Interviewer: Which surface does the binder cover on this target, a TusA family sulfurtransferase from a Nitrospinota bacterium?

The target reads: MVGQTPATIADKFIDISNEVCPMSFVLTKLAIEELADGQVLELVCGAGDPVRNISIQLKDEGHTIINVKREGEKHFRLQIRKNN

The starting 93-residue minibinder reads: SLSPREIRRILVRIARAMPEQFKDIIRWLKEQLRNYPVLANIMQELLDDFDPERVARTFVDIGKIYERTGQPGEKLVKRVTLRLVEFYLFMNQ

Modelled complex:
């Protein structure tokens, strides 16, 4: 049985599952700023408002969410491709 | 682009509205700046007597030092300052 979306090898990883705004916002922006165009950030965040807000933030900035995986009841793992 | 005065006003608003969360950022900065003892001490002093106006002025002033000198510790503080401004703008749309 094949999984829903195959994982891509990420260039950078952050875990913000224990962070709230503005820290979560700042750390995400700092991480993606360090990537070159086309590179992939992997992040772990909370379900509900955190994953929704992070998703809106990243899409507003023009980046692509290429993979989303729920991890347990409380967390999501996202992979984001940086677009300039 | 926003002027230093506008950036300072935004930082004051964030620090007044979310003081404990701003302190979390200052504590994180102190740890990231452990190899830059002057800057780490400045962060500790802001934690010891937290005042939104002084915090905002200090962050802006460190950013100005970065613009003049290019130093890596000050660069991190400037980057964080700009991301806090973006956070404020995002929240107020």
């Amino acid at each position: 049985m094949v999984g829903q979306t195959p994982a891509t090898i990420a260039d950078k990883f952050i875990d913000i599952s224990n962070e709230v705004c503005p820290m979560s916002f700042v750390l995400t922006k700092l991480a993606i700023e360090e990537l070159a165009d086309g590179q992939v950030l992997e992040l772990v965040c909370g379900a509900g408002d955190p994953v929704r807000n992070i998703s809106i933030q990243l899409k507003d900035e023009g980046h692509t969410i290429i993979n989303v995986k729920r991890e347990g009841e409380k967390h999501f793992r996202l992979q984001i491709r940086k677009n300039n | 682009s926003l002027s230093p005065r506008e950036i300072r006003r935004i930082l004051v608003r964030i620090a007044r509205a979310m003081p404990e969360q701003f302190k979390d950022i200052i504590r994180w900065l102190k740890e990231q700046l452990r190899n830059y003892p002057v800057l780490a001490n400045i962060m500790q002093e802001l934690l010891d007597d937290f005042d939104p106006e002084r915090v905002a002025r200090t962050f802006v002033d460190i950013g100005k030092i970065y613009e003049r000198t290019g130093q890596p510790g000050e660069k991190l503080v400037k980057r964080v300052t700009l991301r806090l401004v973006e956070f404020y703008l995002f929240m107020n749309q």

Designer: A mostly helical face, where the target's Pro22, Met23, Phe25, Val26, Leu27 and Leu30 form a nonpolar patch bordered by Lys29, Glu33 and Gln57. The binder's second and fifth helices lie against it. All structures and outcomes here are predictions, untested by experiment. Each candidate mutates the template, the best binder so far.

Interviewer: What does W28F do? The binder's Trp28, in helix two, rests on the target's Met23, Leu27 and Leu30.

Designer: The predicted effect is neutral, so the template stays. Phenylalanine reaches the same three residues, suggesting one ring suffices.

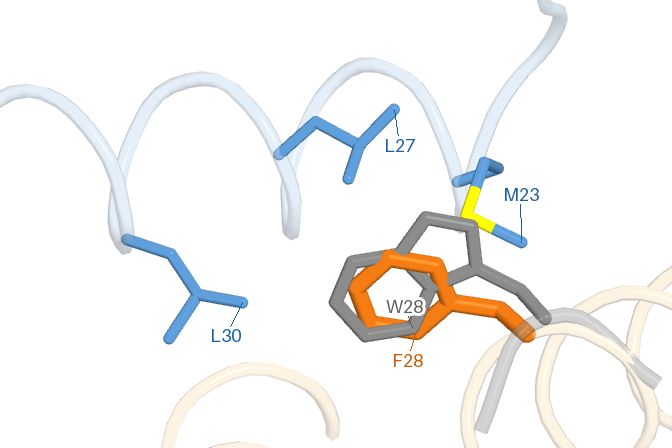
W28F beside target Met23, Leu27 and Leu30, with the old side chain gray, the new orange and the target's residues blue. Only one of the repeated predictions is pictured each time, with dashes for its possible hydrogen bonds; the text follows the consensus of the predictions, so the two can differ.

Interviewer: And Q21E, where the same helix meets the target's Pro22?

Designer: It is level by the score and is not kept. Glutamate, similar in shape to glutamine, preserves that contact.

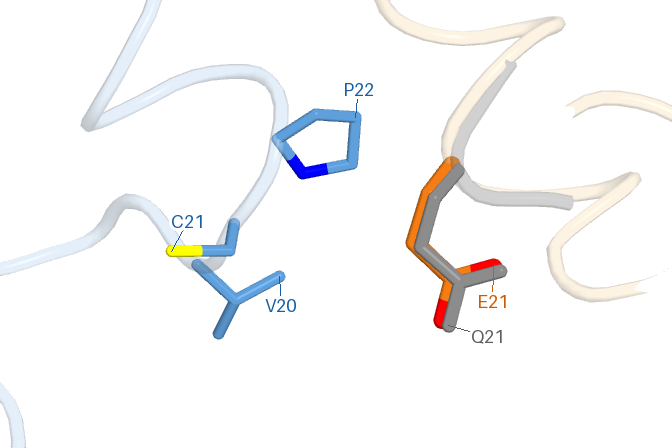
Q21E near target Val20, Cys21 and Pro22.

Interviewer: Now W28F returns with R83I and F90H, both in helix five. Arg83 touches the target's Val26, Lys29 and Leu30 and pairs with Glu33; Phe90 touches its Phe25, Ile56 and Gln57.

Designer: The predicted effect is positive, and this becomes the template. Ile83 gives up the salt bridge but adds packing on Phe25 and removes a positive charge beside Lys29. His90 keeps Gln57 and hydrogen-bonds to the target's Asp60. Since W28F alone is neutral, these two probably matter, though their shares are unknown.

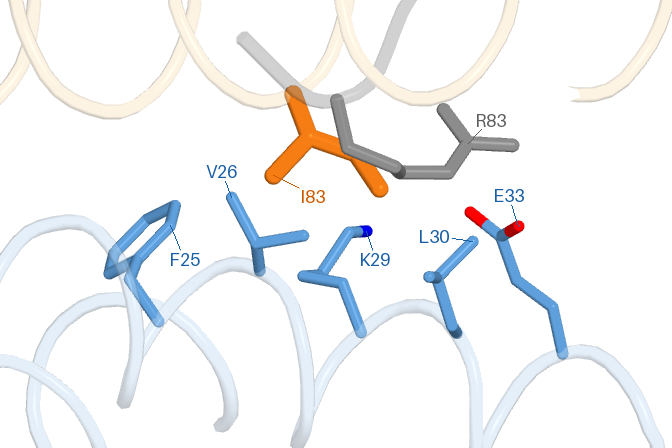
R83I among target Phe25, Val26, Lys29, Leu30 and Glu33.

Interviewer: What about V80T with L84G? Both helix-five residues contact the target's Val26, and Leu84 also meets Pro22.

Designer: That candidate is far inferior by the score. Thr80 only grazes the target, and Gly84 has no lasting contact. Lost nonpolar packing is a likely cause, and glycine may also loosen the helix.

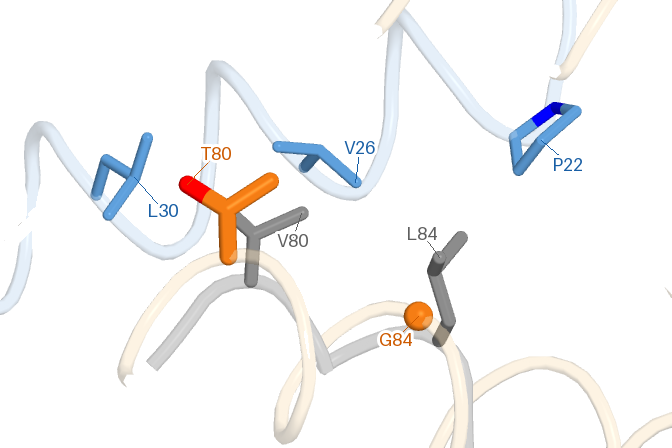
V80T and L84G facing target Pro22, Val26 and Leu30.

Interviewer: Take R79H, L84E and F87P, all in helix five. Arg79 pairs with the target's Glu33, Leu84 covers Pro22 and Val26, and Phe87 covers Cys21, Pro22 and Phe25.

Designer: The predicted effect is strongly negative, and no reliable placement emerges. A buried charge or a helix-disrupting proline could be responsible, but the mutations cannot be separated.

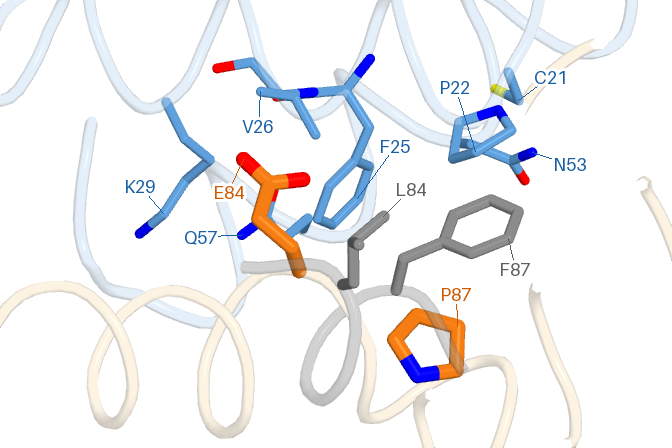
F87P and L84E, overlaid on the earlier pose, near target Cys21, Pro22, Phe25 and Val26.

Interviewer: How does Q21Y fare, replacing the glutamine against the target's Pro22?

Designer: It is inferior by the score. Tyrosine keeps Pro22 and also reaches the target's Val20, so the contacts leave the decline unexplained.

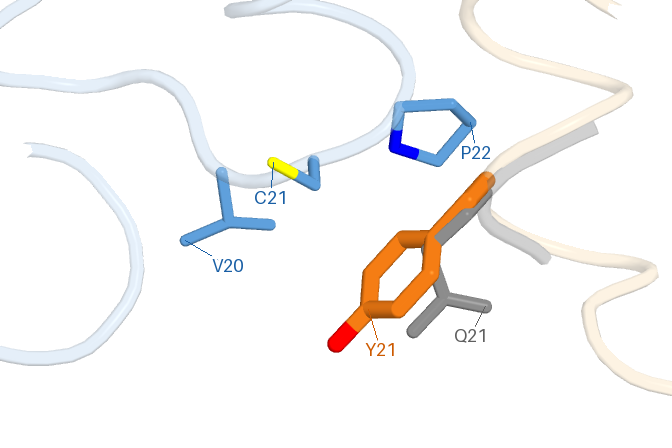
Q21Y beside target Val20, Cys21 and Pro22.

Interviewer: A17S and M91Q alter helices one and five, where neither original residue touches the target consistently.

Designer: Their predicted effect is positive, and both enter the template. Ser17 still makes no stable contact, while Gln91 hydrogen-bonds to the target's Asn53. That bond may help, though neither mutation appears alone.

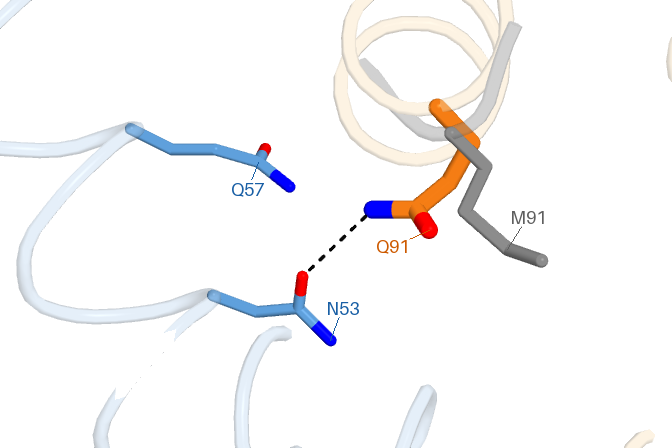
M91Q near target Asn53 and Gln57.

Interviewer: What happens with R79Y, at the arginine paired with the target's Glu33?

Designer: The predicted effect is negative. Tyrosine leans on Glu33 but cannot form a salt bridge, and the binder's Leu84 loses the target's Val26. The positive charge seems useful here.

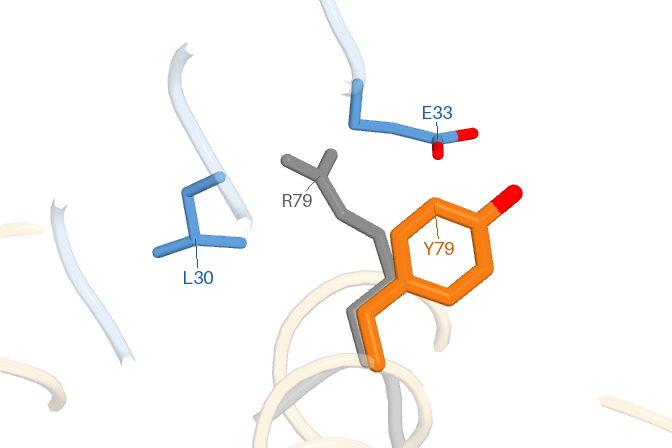
R79Y beside target Leu30 and Glu33.

Interviewer: And L84N with E86R? Leu84 sits on the target's Pro22 and Val26. Glu86, along the same helix, touches its Phe25 and pairs with Lys29, close to Glu61.

Designer: By the score, this is far inferior. Asn84 hardly reaches Pro22, while Arg86 gains a bridge to Glu61 but faces Lys29's like charge. Weaker central packing plausibly contributes.

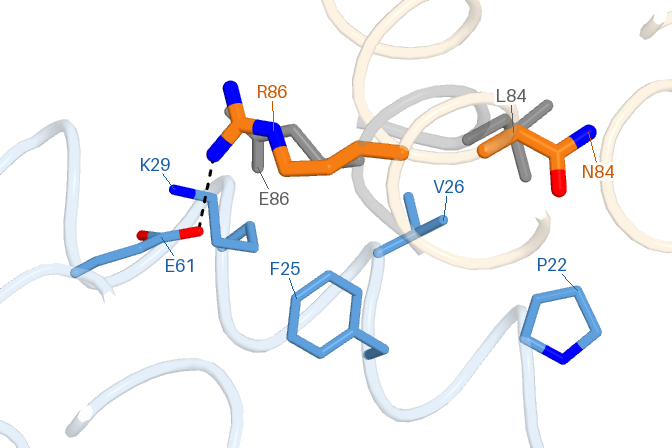
E86R and L84N near target Pro22, Val26, Lys29 and Glu61.

Interviewer: Consider Q21N, I83D and L84V. Gln21 meets the target's Pro22, Ile83 spans its Phe25, Val26, Lys29 and Leu30, and Leu84 covers Pro22 and Val26.

Designer: A large negative effect is predicted. Asn21 gains a hydrogen bond to the target's Cys21 backbone, but Asp83 loses Phe25 and Leu30, and Val84 merely brushes Val26. The shorter side chains probably leave the patch poorly covered.

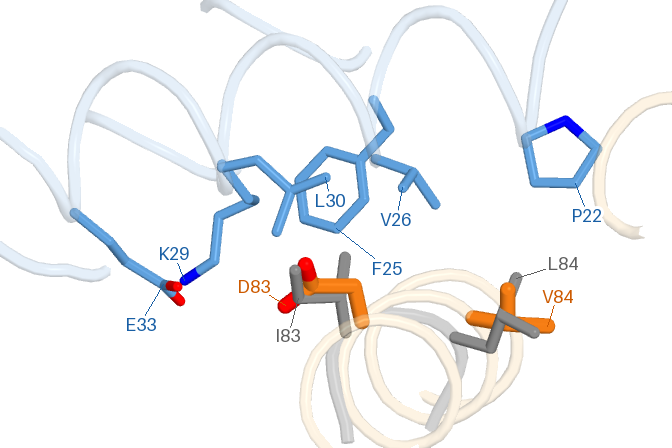
I83D and L84V against target Pro22, Phe25, Val26 and Leu30.

Interviewer: What of F87W, changing the ring on the target's Cys21, Pro22 and Phe25?

Designer: It is superior by the score and becomes the template. Tryptophan has the same partners, and its broader ring may cover them more fully.

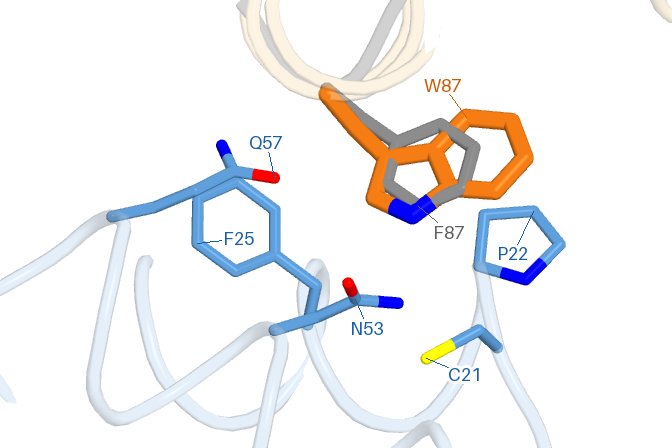
F87W against target Cys21, Pro22 and Phe25.

Interviewer: Then Q21A, I25Y and Q91N? In helix two, Gln21 contacts the target's Pro22, and Ile25 its Met23 and Val26. Gln91 now only skims Asn53 and Gln57.

Designer: The predicted effect is sharply negative. Ala21 makes faint contact, and the target's Val26 loses the binder's positions 25, 80 and 84. Asn91 hydrogen-bonds to Gln57, apparently too little to offset the disturbed packing.

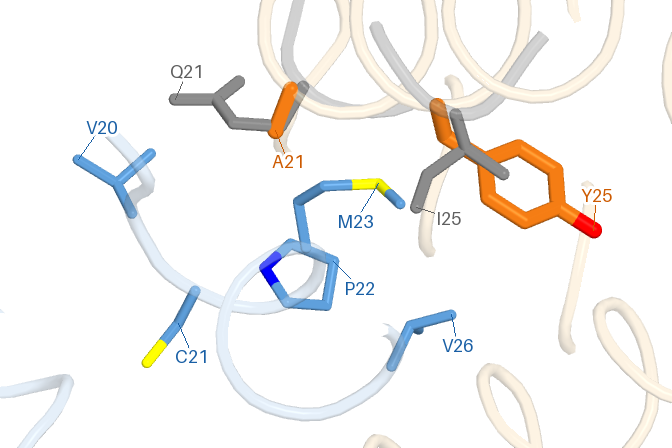
Q21A and I25Y near target Cys21, Pro22, Met23 and Val26.

Interviewer: What about L84F alone, at the leucine over the target's Pro22 and Val26?

Designer: It proves far inferior by the score. Phenylalanine keeps Pro22 but loses Val26, and the binder's Met18 comes off Pro22. Being nonpolar seems insufficient: with smaller and polar replacements also occurring in poor candidates, leucine's shape probably matters.

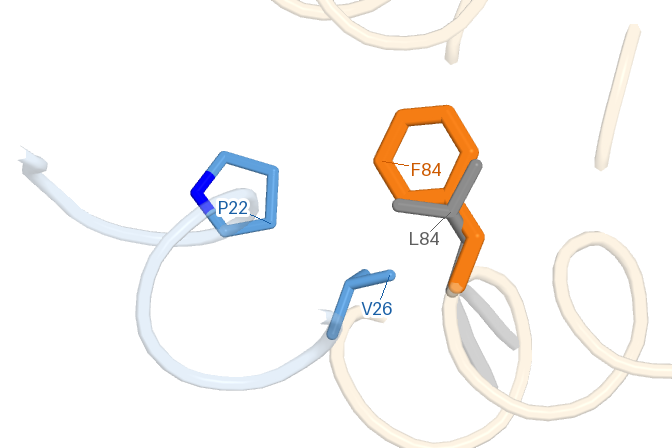
L84F beside target Pro22 and Val26.

Interviewer: How about D24E, E86Q and Q91K? Asp24, in helix two, grazes the target's Met23. Glu86 touches its Phe25 and pairs with Lys29, and Gln91 skims Asn53 and Gln57.

Designer: The predicted effect is roughly neutral, leaving the template unchanged. Glu24 stays marginal, Lys91 has no settled partner, and the binder's His90 loses its bond to Asp60. Gln86 trades the salt bridge for hydrogen bonds to the target's Gln57 and Glu61, which may compensate.

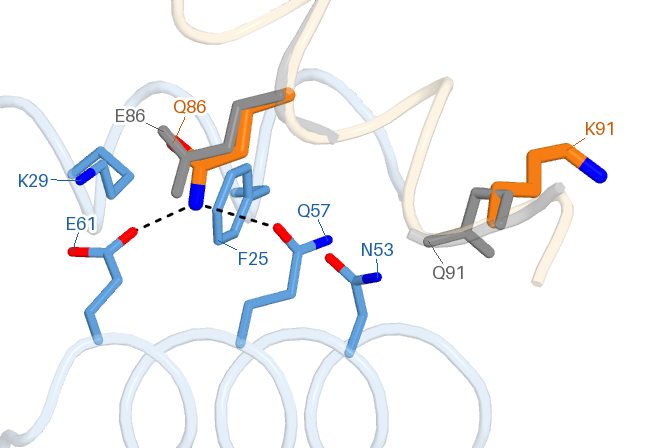
E86Q and Q91K near target Lys29, Asn53, Gln57 and Glu61.

Interviewer: And F28W, reversing the earlier mutation over the target's Met23, Leu27 and Leu30?

Designer: The two are comparable by the score, so Phe28 stays. Tryptophan touches the same trio, and again either ring seems to fit.

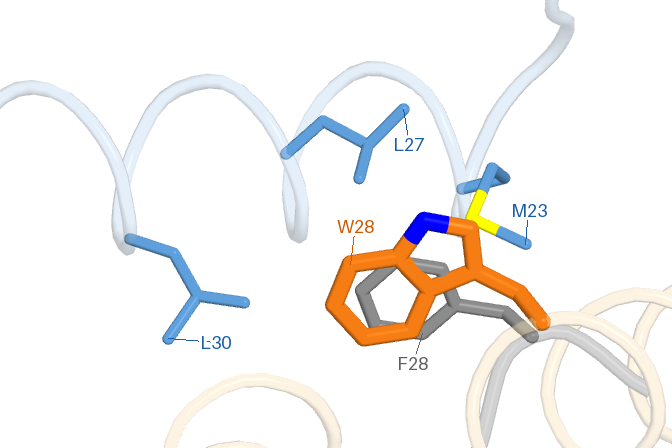
F28W against target Met23, Leu27 and Leu30.

Interviewer: What do I25T, F28L and I83E do? Between them, the original residues cover the target's Met23, Phe25, Val26, Leu27, Lys29 and Leu30.

Designer: Their predicted effect is heavily negative, with no trustworthy binding arrangement. Shrinking two nonpolar side chains and charging a third probably undermines the packing, though no single mutation can be blamed.

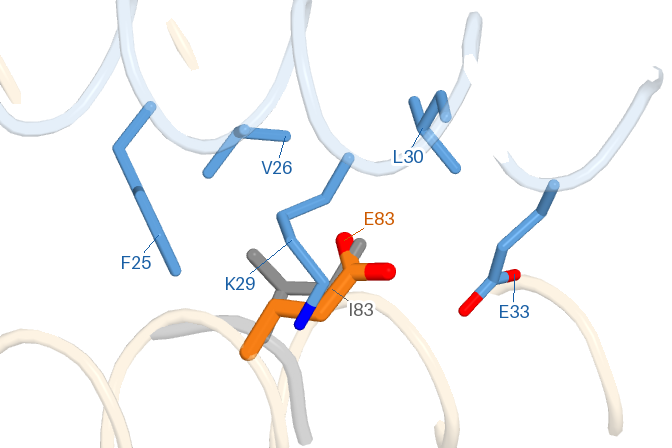
I83E near target Phe25, Val26, Lys29, Leu30 and Glu33.

Interviewer: Which design comes out best overall?

Designer: The F87W candidate, which also carries A17S, W28F, R83I, F90H and M91Q. It is far superior to the start by the score, with a confidently predicted interface.

Its sequence is: SLSPREIRRILVRIARSMPEQFKDIIRFLKEQLRNYPVLANIMQELLDDFDPERVARTFVDIGKIYERTGQPGEKLVKRVTLILVEWYLHQNQ

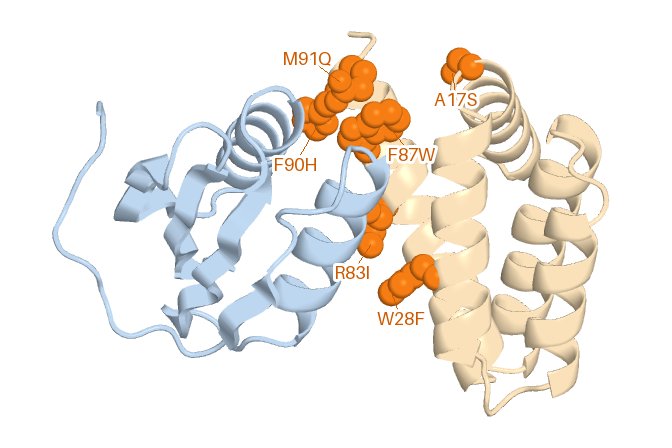
The final complex, with the target pale blue, the binder pale orange and side chains differing from the start as orange spheres.

Interviewer: So what does this target want from a binder?

Designer: The predictions favor close nonpolar coverage of its patch from Pro22 to Leu30. On the binder, that means leucine at 84, tryptophan at 87 and either phenylalanine or tryptophan at 28. Ile25, Val80 and Ile83 complete the cover, though their evidence comes from combined mutations.

Around the edge, the predictions favor Arg79 opposite the target's Glu33 and, less certainly, His90 opposite its Asp60. Position 21 accepts glutamine or glutamate, while 24, 86 and 91 appear to allow some polar variation. They argue against tyrosine at 21 or 79 and phenylalanine at 84, and more tentatively against small or charged residues over the patch and proline within helix five.